The target is a methylmalonyl-CoA epimerase from Actinomycetota, or possibly one domain of it: MNIRRVNHLGIVVHDLDKAMRSFTDNLGLELDHIERYGDELDIAFLPCGETLVELIKPLTDRGFNAHYLRQQGPGIQHVAFEVDDLEAALEELAARGVEPMGDAPMPGAGGTRIAFLDPKAFGGILVELCEQIS

The starting design is a 74-residue minibinder: MEFETLDELKSAIRSSISSSSPSELRRLSSSLVSYIRRFARRQRESGDGIDDDDNEDLIYLHMEIYYRILPQER

The predicted pose of the binder on its target:
């Protein structure tokens, strides 16, 4: 597979407005937009070079982002690497014994298709692969 | 064992996690992860796949299994 770049860091937060102001006021990043992902998340996209800082606010008590926030507090929850062909990448990973979690591929924010990889393969680090659709 | 609903799967996996020592869970982990994957496959094959909320719950169950066994790999 070919890794194009680090697409984003997924950072889970309690208060999206406060987090956005922290990054814009203190680091000079600019908000690109906010996306509602399903009924589950509000996601703020803050570009930084070729990489996005994604601030993620869970809207419900369900799902791994809400559980992470409740158990770990705010933090960098995952890193996403961009690939050209997600299915081909997943096939190569399967040959190496690395499997995705849940039902993958799945829709991602920002017009992507994504897969979260079994953290066993990365020493507990949650890795996402994403493919930009457009 | 095949689960018909997500709630049945969640209950069974969480029961296994709570009733097992880390050593027992390590031995069961690939079976438990396999159940999660088979459930996801059946849901995909039966229709529109898994709703996004439910898929995030499946991902969390997988992560919960992993984090209970990681320090015991040695």
């Amino acid at each position: 597979m070919n890794i194009r770049r680090v697409n984003h860091l997924g950072i889970v937060v309690h208060d999206l407005d406060k987090a956005m102001r922290s990054f814009t006021d203190n680091l000079g990043l600019e908000l690109d937009h906010i996306e509602r992902y399903g009924d589950e998340l509000d996601i703020a996209f803050l570009p930084c070079g070729e990489t996005l800082v994604e601030l993620i606010k869970p809207l419900t008590d369900r799902g791994f982002n809400a559980h992470y926030l409740r158990q770990q507090g705010p933090g960098i929850q995952h890193v996403a690497f961009e690939v050209d062909d997600l299915e081909a990448a997943l096939e190569e990973l399967a040959a190496r014994g690395v499997e995705p979690m849940g039902d993958a591929p799945m829709p991602g924010a920002g017009g992507t298709r994504i897969a979260f990889l079994d953290p066993k393969a990365f020493g507990g680090i949650l890795v996402e692969l994403c493919e930009q659709i457009s | 064992m095949e689960f018909e609903t997500l709630d049945e799967l969640k209950s069974a996996i969480r029961s296994s996690i709570s009733s097992s020592s880390p050593s027992e869970l390590r031995r069961l982990s690939s079976s438990l992860v396999s159940y999660i994957r088979r459930f996801a496959r059946r849901q995909r094959e039966s229709g529109d796949g898994i709703d996004d909320d439910d898929n995030e719950d499946l991902i969390y169950l997988h992560m919960e299994i992993y984090y209970r066994i990681l320090p015991q790999e040695r």

The binder's third helix lies across a nonpolar patch formed by the target's F64, M101 and L126. Around this patch are the target's charged E40, R62, D103 and D118, and the loop carrying G124. The binder's second helix meets the rim at the target's E99 and D103. All structures and effects described here are computed from models of the interface, not measured.

## Round 1: position 55

What happens with N55Y, in the binder's third helix?

Prediction: The mutation strongly destabilizes the complex. N55 rests against the target's D103 and hydrogen bonds to its backbone, whereas the tyrosine variant cannot be placed reliably on the target. A large ring probably cannot reproduce the close fit of a short amide. The starting design remains the running best.

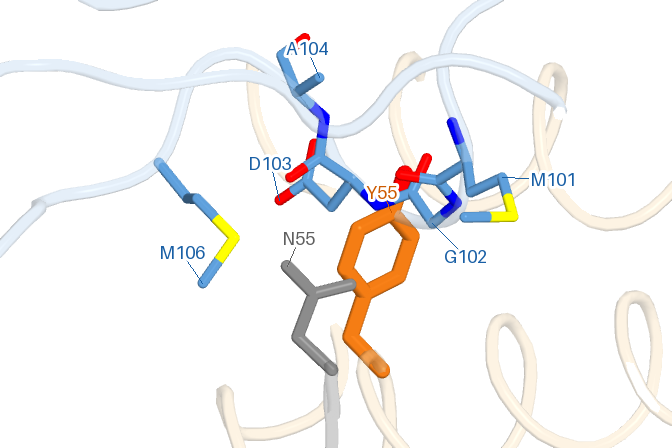
N55Y, overlaid on the earlier design's pose near the target's G102, D103 and M106, with the old side chain gray, the new one orange and target residues blue. Throughout, dashed lines are the polar contacts of just the one model drawn; only those that persist from model to model count as bonds in the text.

## Round 2: position 66

How does Y66L fare, farther along that helix?

Prediction: It is computed to be unfavorable and is dropped. Y66 lies against the target's P119, K120 and G124 and hydrogen bonds to the G124 backbone. With leucine, the binding arrangement becomes uncertain. Both ring and hydroxyl disappear, so this round cannot tell us which matters.

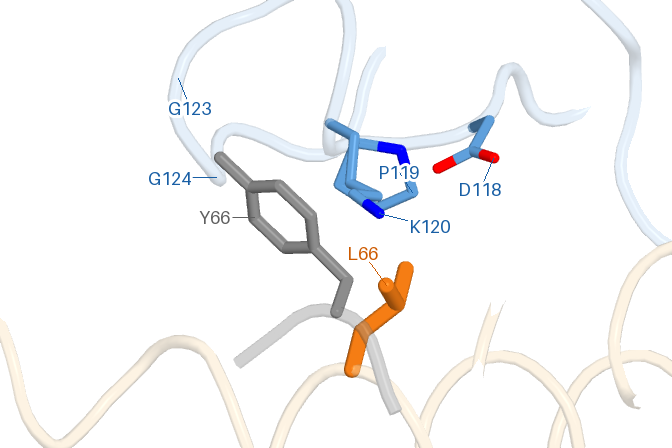
Y66L beside the target's P119, K120 and G124.

## Round 3: position 53

What does D53N do near the start of the third helix?

Prediction: The effect is neutral, and D53 stays. The aspartate sits against the target's E40, acid beside acid. Asparagine hydrogen bonds to E40 instead, and a backbone hydrogen bond forms with the target's R62. The chemistry looks more complementary, but these contacts do not explain why no gain follows.

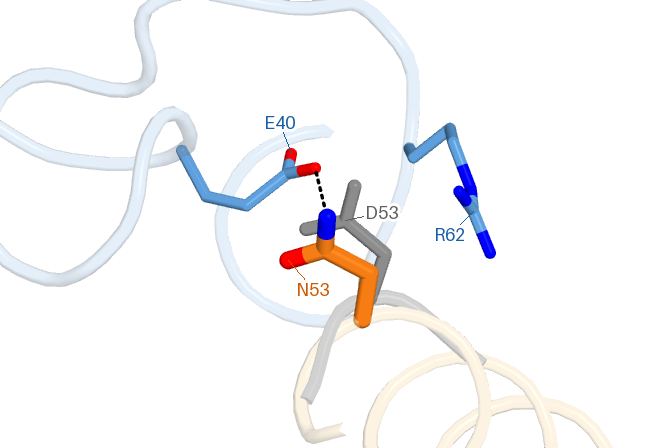
D53N with the target's E40 and R62.

## Round 4: position 56

One helical turn on, what comes of E56M?

Prediction: The mutation stabilizes the complex and joins the running best. E56 touches the target's F64 while holding a negative charge near the target's E40. Methionine keeps the F64 contact, sheds the charge and reaches the target's M106. A flexible nonpolar chain plausibly suits these greasy neighbors better.

Nearby, the binder's D52 now meets the target's Y37. The binder's D53 gains a hydrogen bond to the backbone of the target's D39, though it also nears that residue's negative charge.

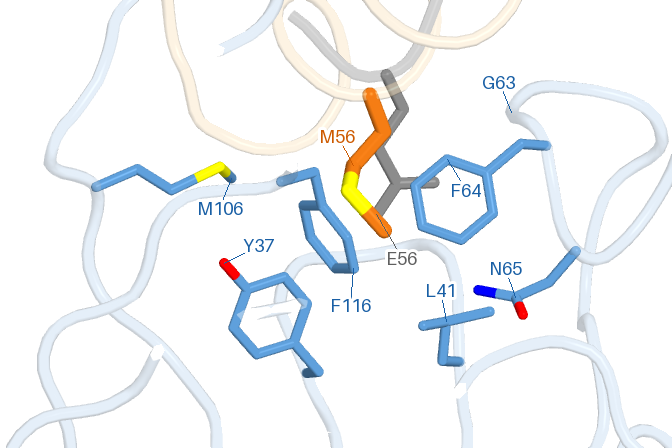
E56M among the target's Y37, F64 and M106.

## Round 5: position 55

What is the effect of N55R?

Prediction: It is computed to be strongly unfavorable, so N55 stays. In the running best, the asparagine nestles against the target's G102, D103 and M106, still bonded to the D103 backbone. Arginine might seem a natural partner for an aspartate, yet no dependable binding arrangement emerges. Together with tyrosine, this suggests that size and backbone hydrogen bonding matter more here than charge.

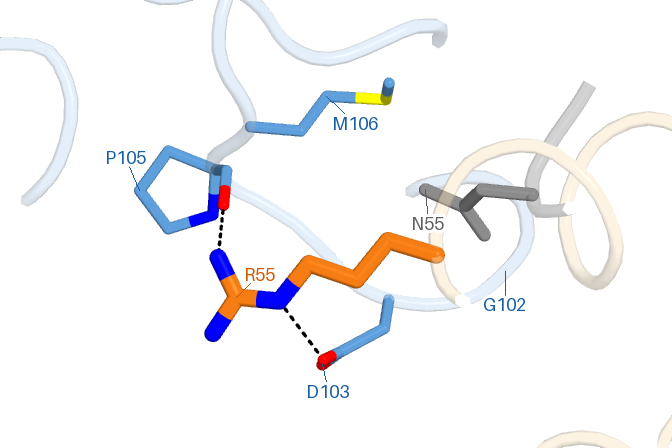
N55R near the target's G102, D103 and M106.

## Round 6: position 59

How does the middle of the third helix respond to I59W?

Prediction: The complex is greatly destabilized, and the mutation is discarded. I59 touches the target's F64 and M101, while the tryptophan variant has no well-defined position on the target. Both side chains are hydrophobic, so the likely difficulty is the bulk of the indole ring.

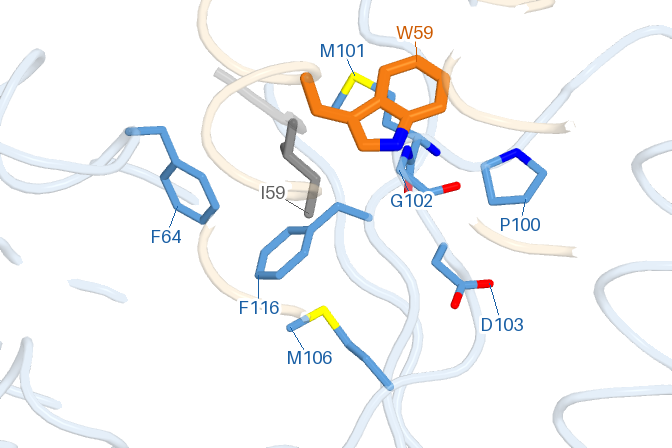
I59W, overlaid on the earlier design's pose near the target's F64, M101 and F116.

## Round 7: position 37

What follows from R37L, in the binder's second helix?

Prediction: This mutation destabilizes the complex and is not kept. R37 lies along the target's E99 and hydrogen bonds to the backbone of P100. Leucine still touches E99 but cannot form that bond. Elsewhere, the binder's M56 loses the target's M106, and the binder's Y60 loses a hydrogen bond to the target's Q71. The cost may therefore extend beyond the mutated site.

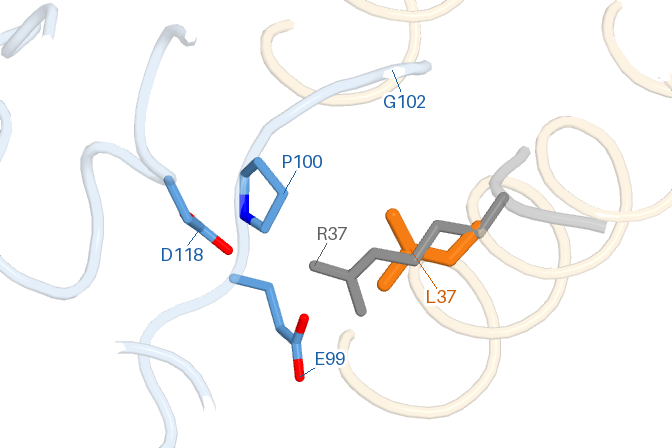
R37L beside the target's E99 and P100.

## Round 8: position 37

And what about R37V?

Prediction: Valine is also computed to be unfavorable, leaving R37 in place. It makes no consistent contact with the target, giving up both E99 and the P100 hydrogen bond. The two replacements suggest that this acidic rim prefers a long, positively charged donor. Both also remove a like-charge approach between the binder's K10 and the target's R62, which evidently does not compensate.

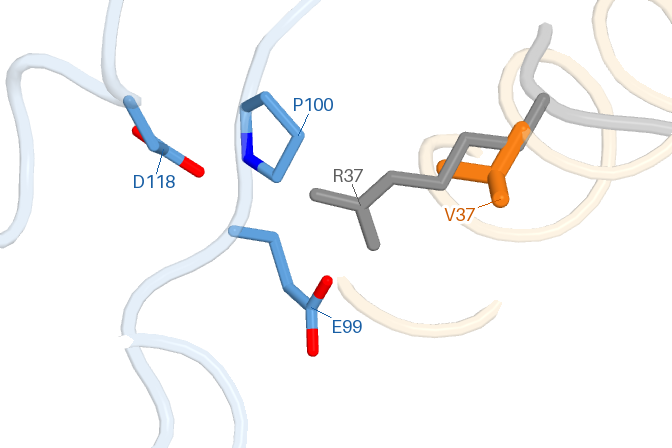
R37V near the target's E99 and P100.

## Round 9: position 40

What does A40I bring to the second helix?

Prediction: The change is favorable, and the running best now carries E56M+A40I. Alanine touches only the target's D103, whereas isoleucine also covers G102. Glycine leaves its backbone exposed, so a larger nonpolar group may fill spare room there.

Farther away, the binder's M63 gains the target's P119, and the binder's Y67 meets the target's H67. The binder's D52 and D53 give up their contacts with the target's Y37 and D39, respectively.

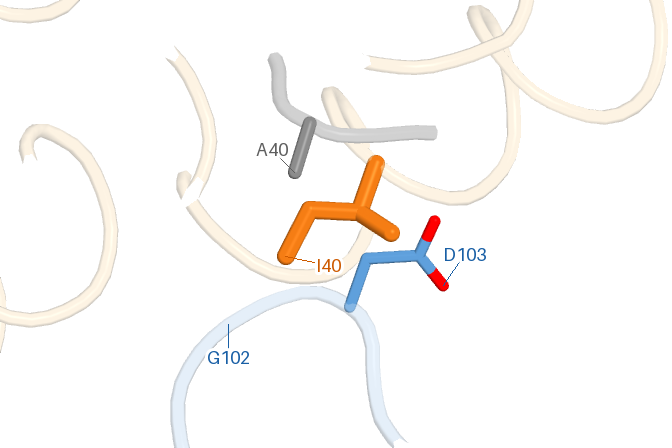
A40I with the target's G102 and D103.

## Round 10: position 67

Toward the end of the third helix, how does Y67L fare?

Prediction: It destabilizes the complex, so the tyrosine is retained. Both the binder's Y67 and its leucine replacement lean on the target's H67. The contacts offer no explanation for the loss.

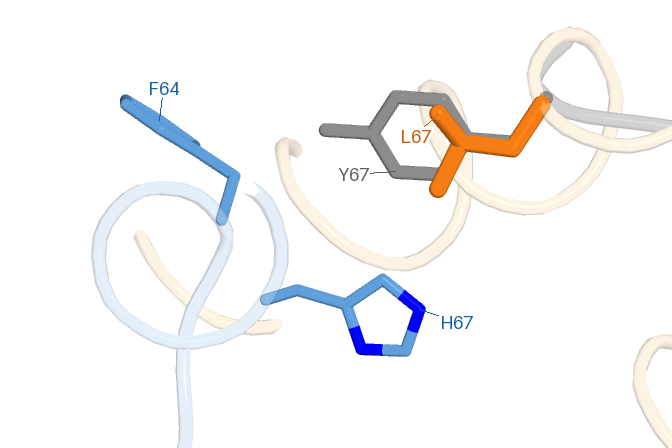
Y67L near the target's F64 and H67.

## Round 11: position 59

What does I59W do now that A40I is present?

Prediction: It is again strongly unfavorable and is set aside. Here I59 touches the target's F64, M101 and M106. Tryptophan keeps these, adds F116 and hydrogen bonds to the M101 backbone, while the binder's S30 gains a bond to the target's K120.

However, the binder's M56 loses both F64 and M106, and the binder's D52 loses the target's P107. The large ring seems to make its contacts at its neighbors' expense, consistent with the crowding inferred earlier.

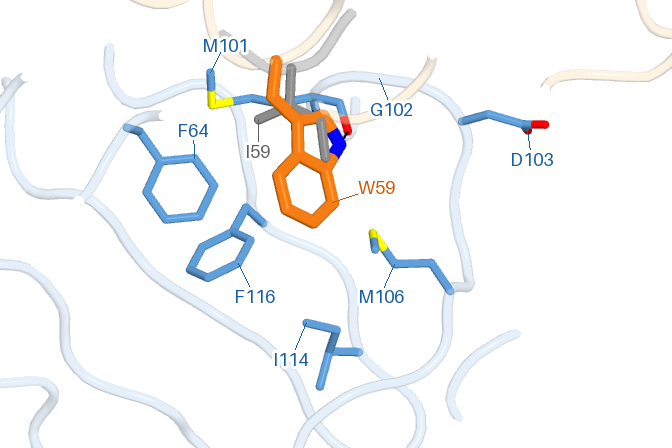
I59W among the target's F64, M101, M106 and F116.

## Round 12: position 52

What happens with D52I, at the start of the third helix?

Prediction: The complex is stabilized, and the running best becomes E56M+A40I+D52I. The aspartate touches the target's P107, while isoleucine settles against the target's Y37 and G38. A nonpolar side chain plausibly suits that aromatic ring, and losing a charge may help near the target's acidic D39 and E40.

The binder's D53 also meets G38 and regains its hydrogen bond to the D39 backbone, along with the like-charge approach. The binder's Y67 leaves the target's H67.

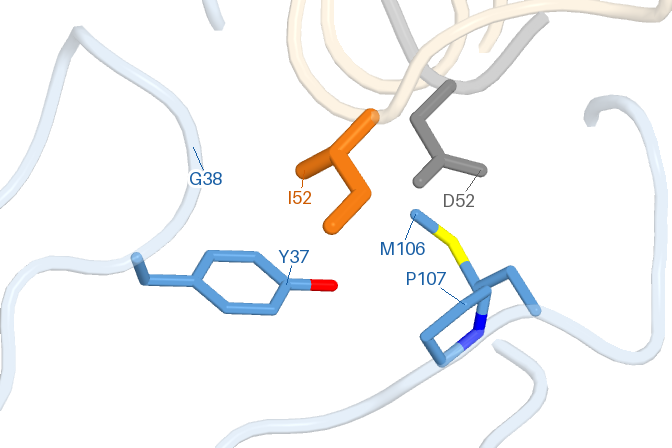
D52I with the target's Y37, G38 and P107.

## Round 13: position 66

What is the effect of Y66F?

Prediction: Stability is essentially unchanged, and Y66 stays. Phenylalanine preserves the contacts with the target's P119, K120 and G124 but lacks the hydrogen bond to the G124 backbone. Set beside the unfavorable leucine, tested on an earlier design, this suggests that the ring matters more than the hydroxyl.

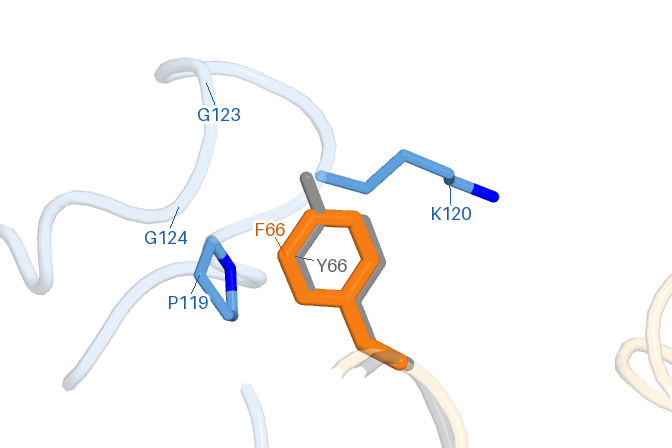
Y66F beside the target's P119, K120 and G124.

## Round 14: position 63

How does M63L behave over the nonpolar patch?

Prediction: It is computed to be neutral and is not adopted. M63 reaches the target's F64, M101, P119 and L126, and leucine keeps all but L126. Other contacts shift: the binder's M56 gains the target's Y37, while the binder's I59, Y60 and Y67 lose the target's F116, G63 and G124 backbone bond, respectively. The patch appears to accept either medium-sized hydrophobic chain.

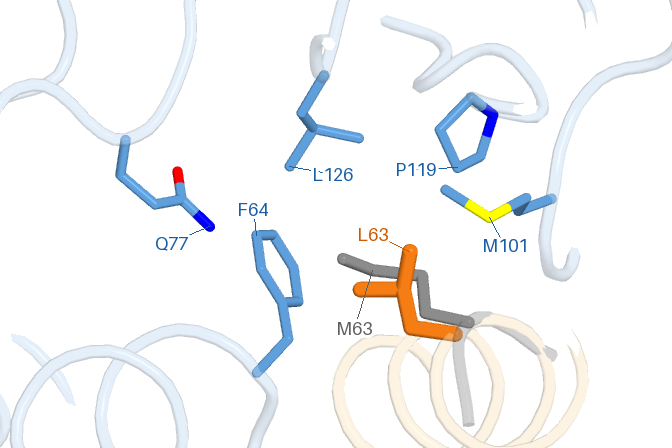
M63L among the target's F64, M101, P119 and L126.

## Round 15: position 60

What comes of Y60E, in the same helix?

Prediction: The complex is about as stable as before, so Y60 remains. Tyrosine rests on the target's G63, F64 and H67. Glutamate keeps those contacts, hydrogen bonds to H67 and the G63 backbone, and forms a salt bridge with the target's R70. Meanwhile, the binder's M56 gains the target's Y37, and I59 loses the target's F116. The new polar bonds may simply offset the lost ring and the cost of drawing a charge out of water.

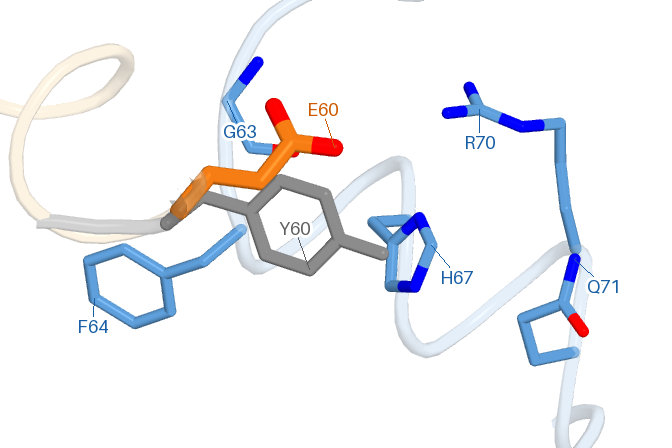
Y60E with the target's G63, F64, H67 and R70.

## Round 16: position 67

What does Y67D do?

Prediction: It makes no appreciable difference and is not carried forward. In the running best, Y67 touches the target's G124 and hydrogen bonds to its backbone. Aspartate has no lasting contact with the target, so that interaction seems dispensable. Why leucine is unfavorable while aspartate is tolerated remains unclear, and the two are tested on different designs.

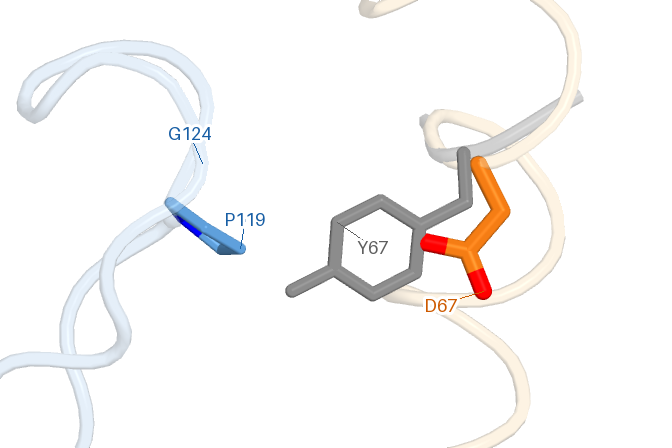
Y67D near the target's P119 and G124.

## What this target wants

The best design overall carries A40I+D52I+E56M: MEFETLDELKSAIRSSISSSSPSELRRLSSSLVSYIRRFIRRQRESGDGIDIDDNMDLIYLHMEIYYRILPQER

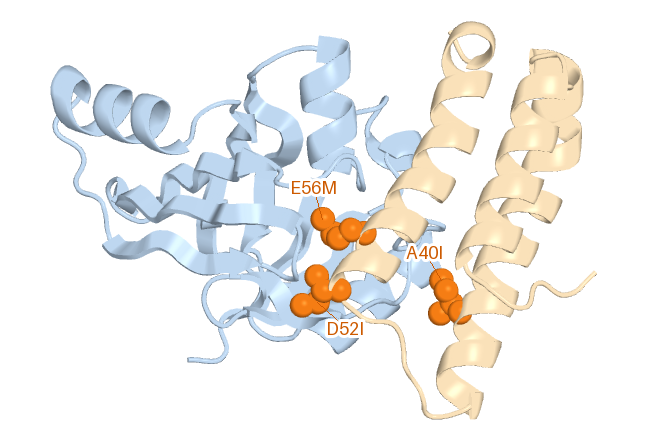
The final complex, with the target pale blue, the binder pale orange and the side chains that differ from the start shown as orange spheres.

This design is predicted to form a much more stable complex than the starting one, with a confidently modelled interface.

The predictions favor a hydrophobic stripe along the binder's third helix. M56, I59 and M63 cover the target's F64, M101, M106 and neighbors, with leucine also acceptable at 63. Isoleucines at binder positions 52 and 40 extend the nonpolar contact to the target's Y37 and G102. Position 55 favors compact asparagine, bonded to the target's D103 backbone, and position 66 favors an aromatic ring against the target's P119, K120 and G124.

Around the stripe, the binder's R44 pairs with the target's D103, its D54 and D57 with the target's R62, and its H62 with the target's D118, although no round tests these. Binder position 53 tolerates asparagine, 60 glutamate and 67 aspartate, without predicted gain.

The predictions argue against tyrosine or arginine at binder position 55, tryptophan at 59, and leucine at 66 or 67. They also favor arginine over leucine or valine at 37, even though it is not among the final contacts. On this surface, the computed gains come from medium-sized nonpolar side chains, while extra bulk in the center is costly and extra hydrogen bonds alone promise little.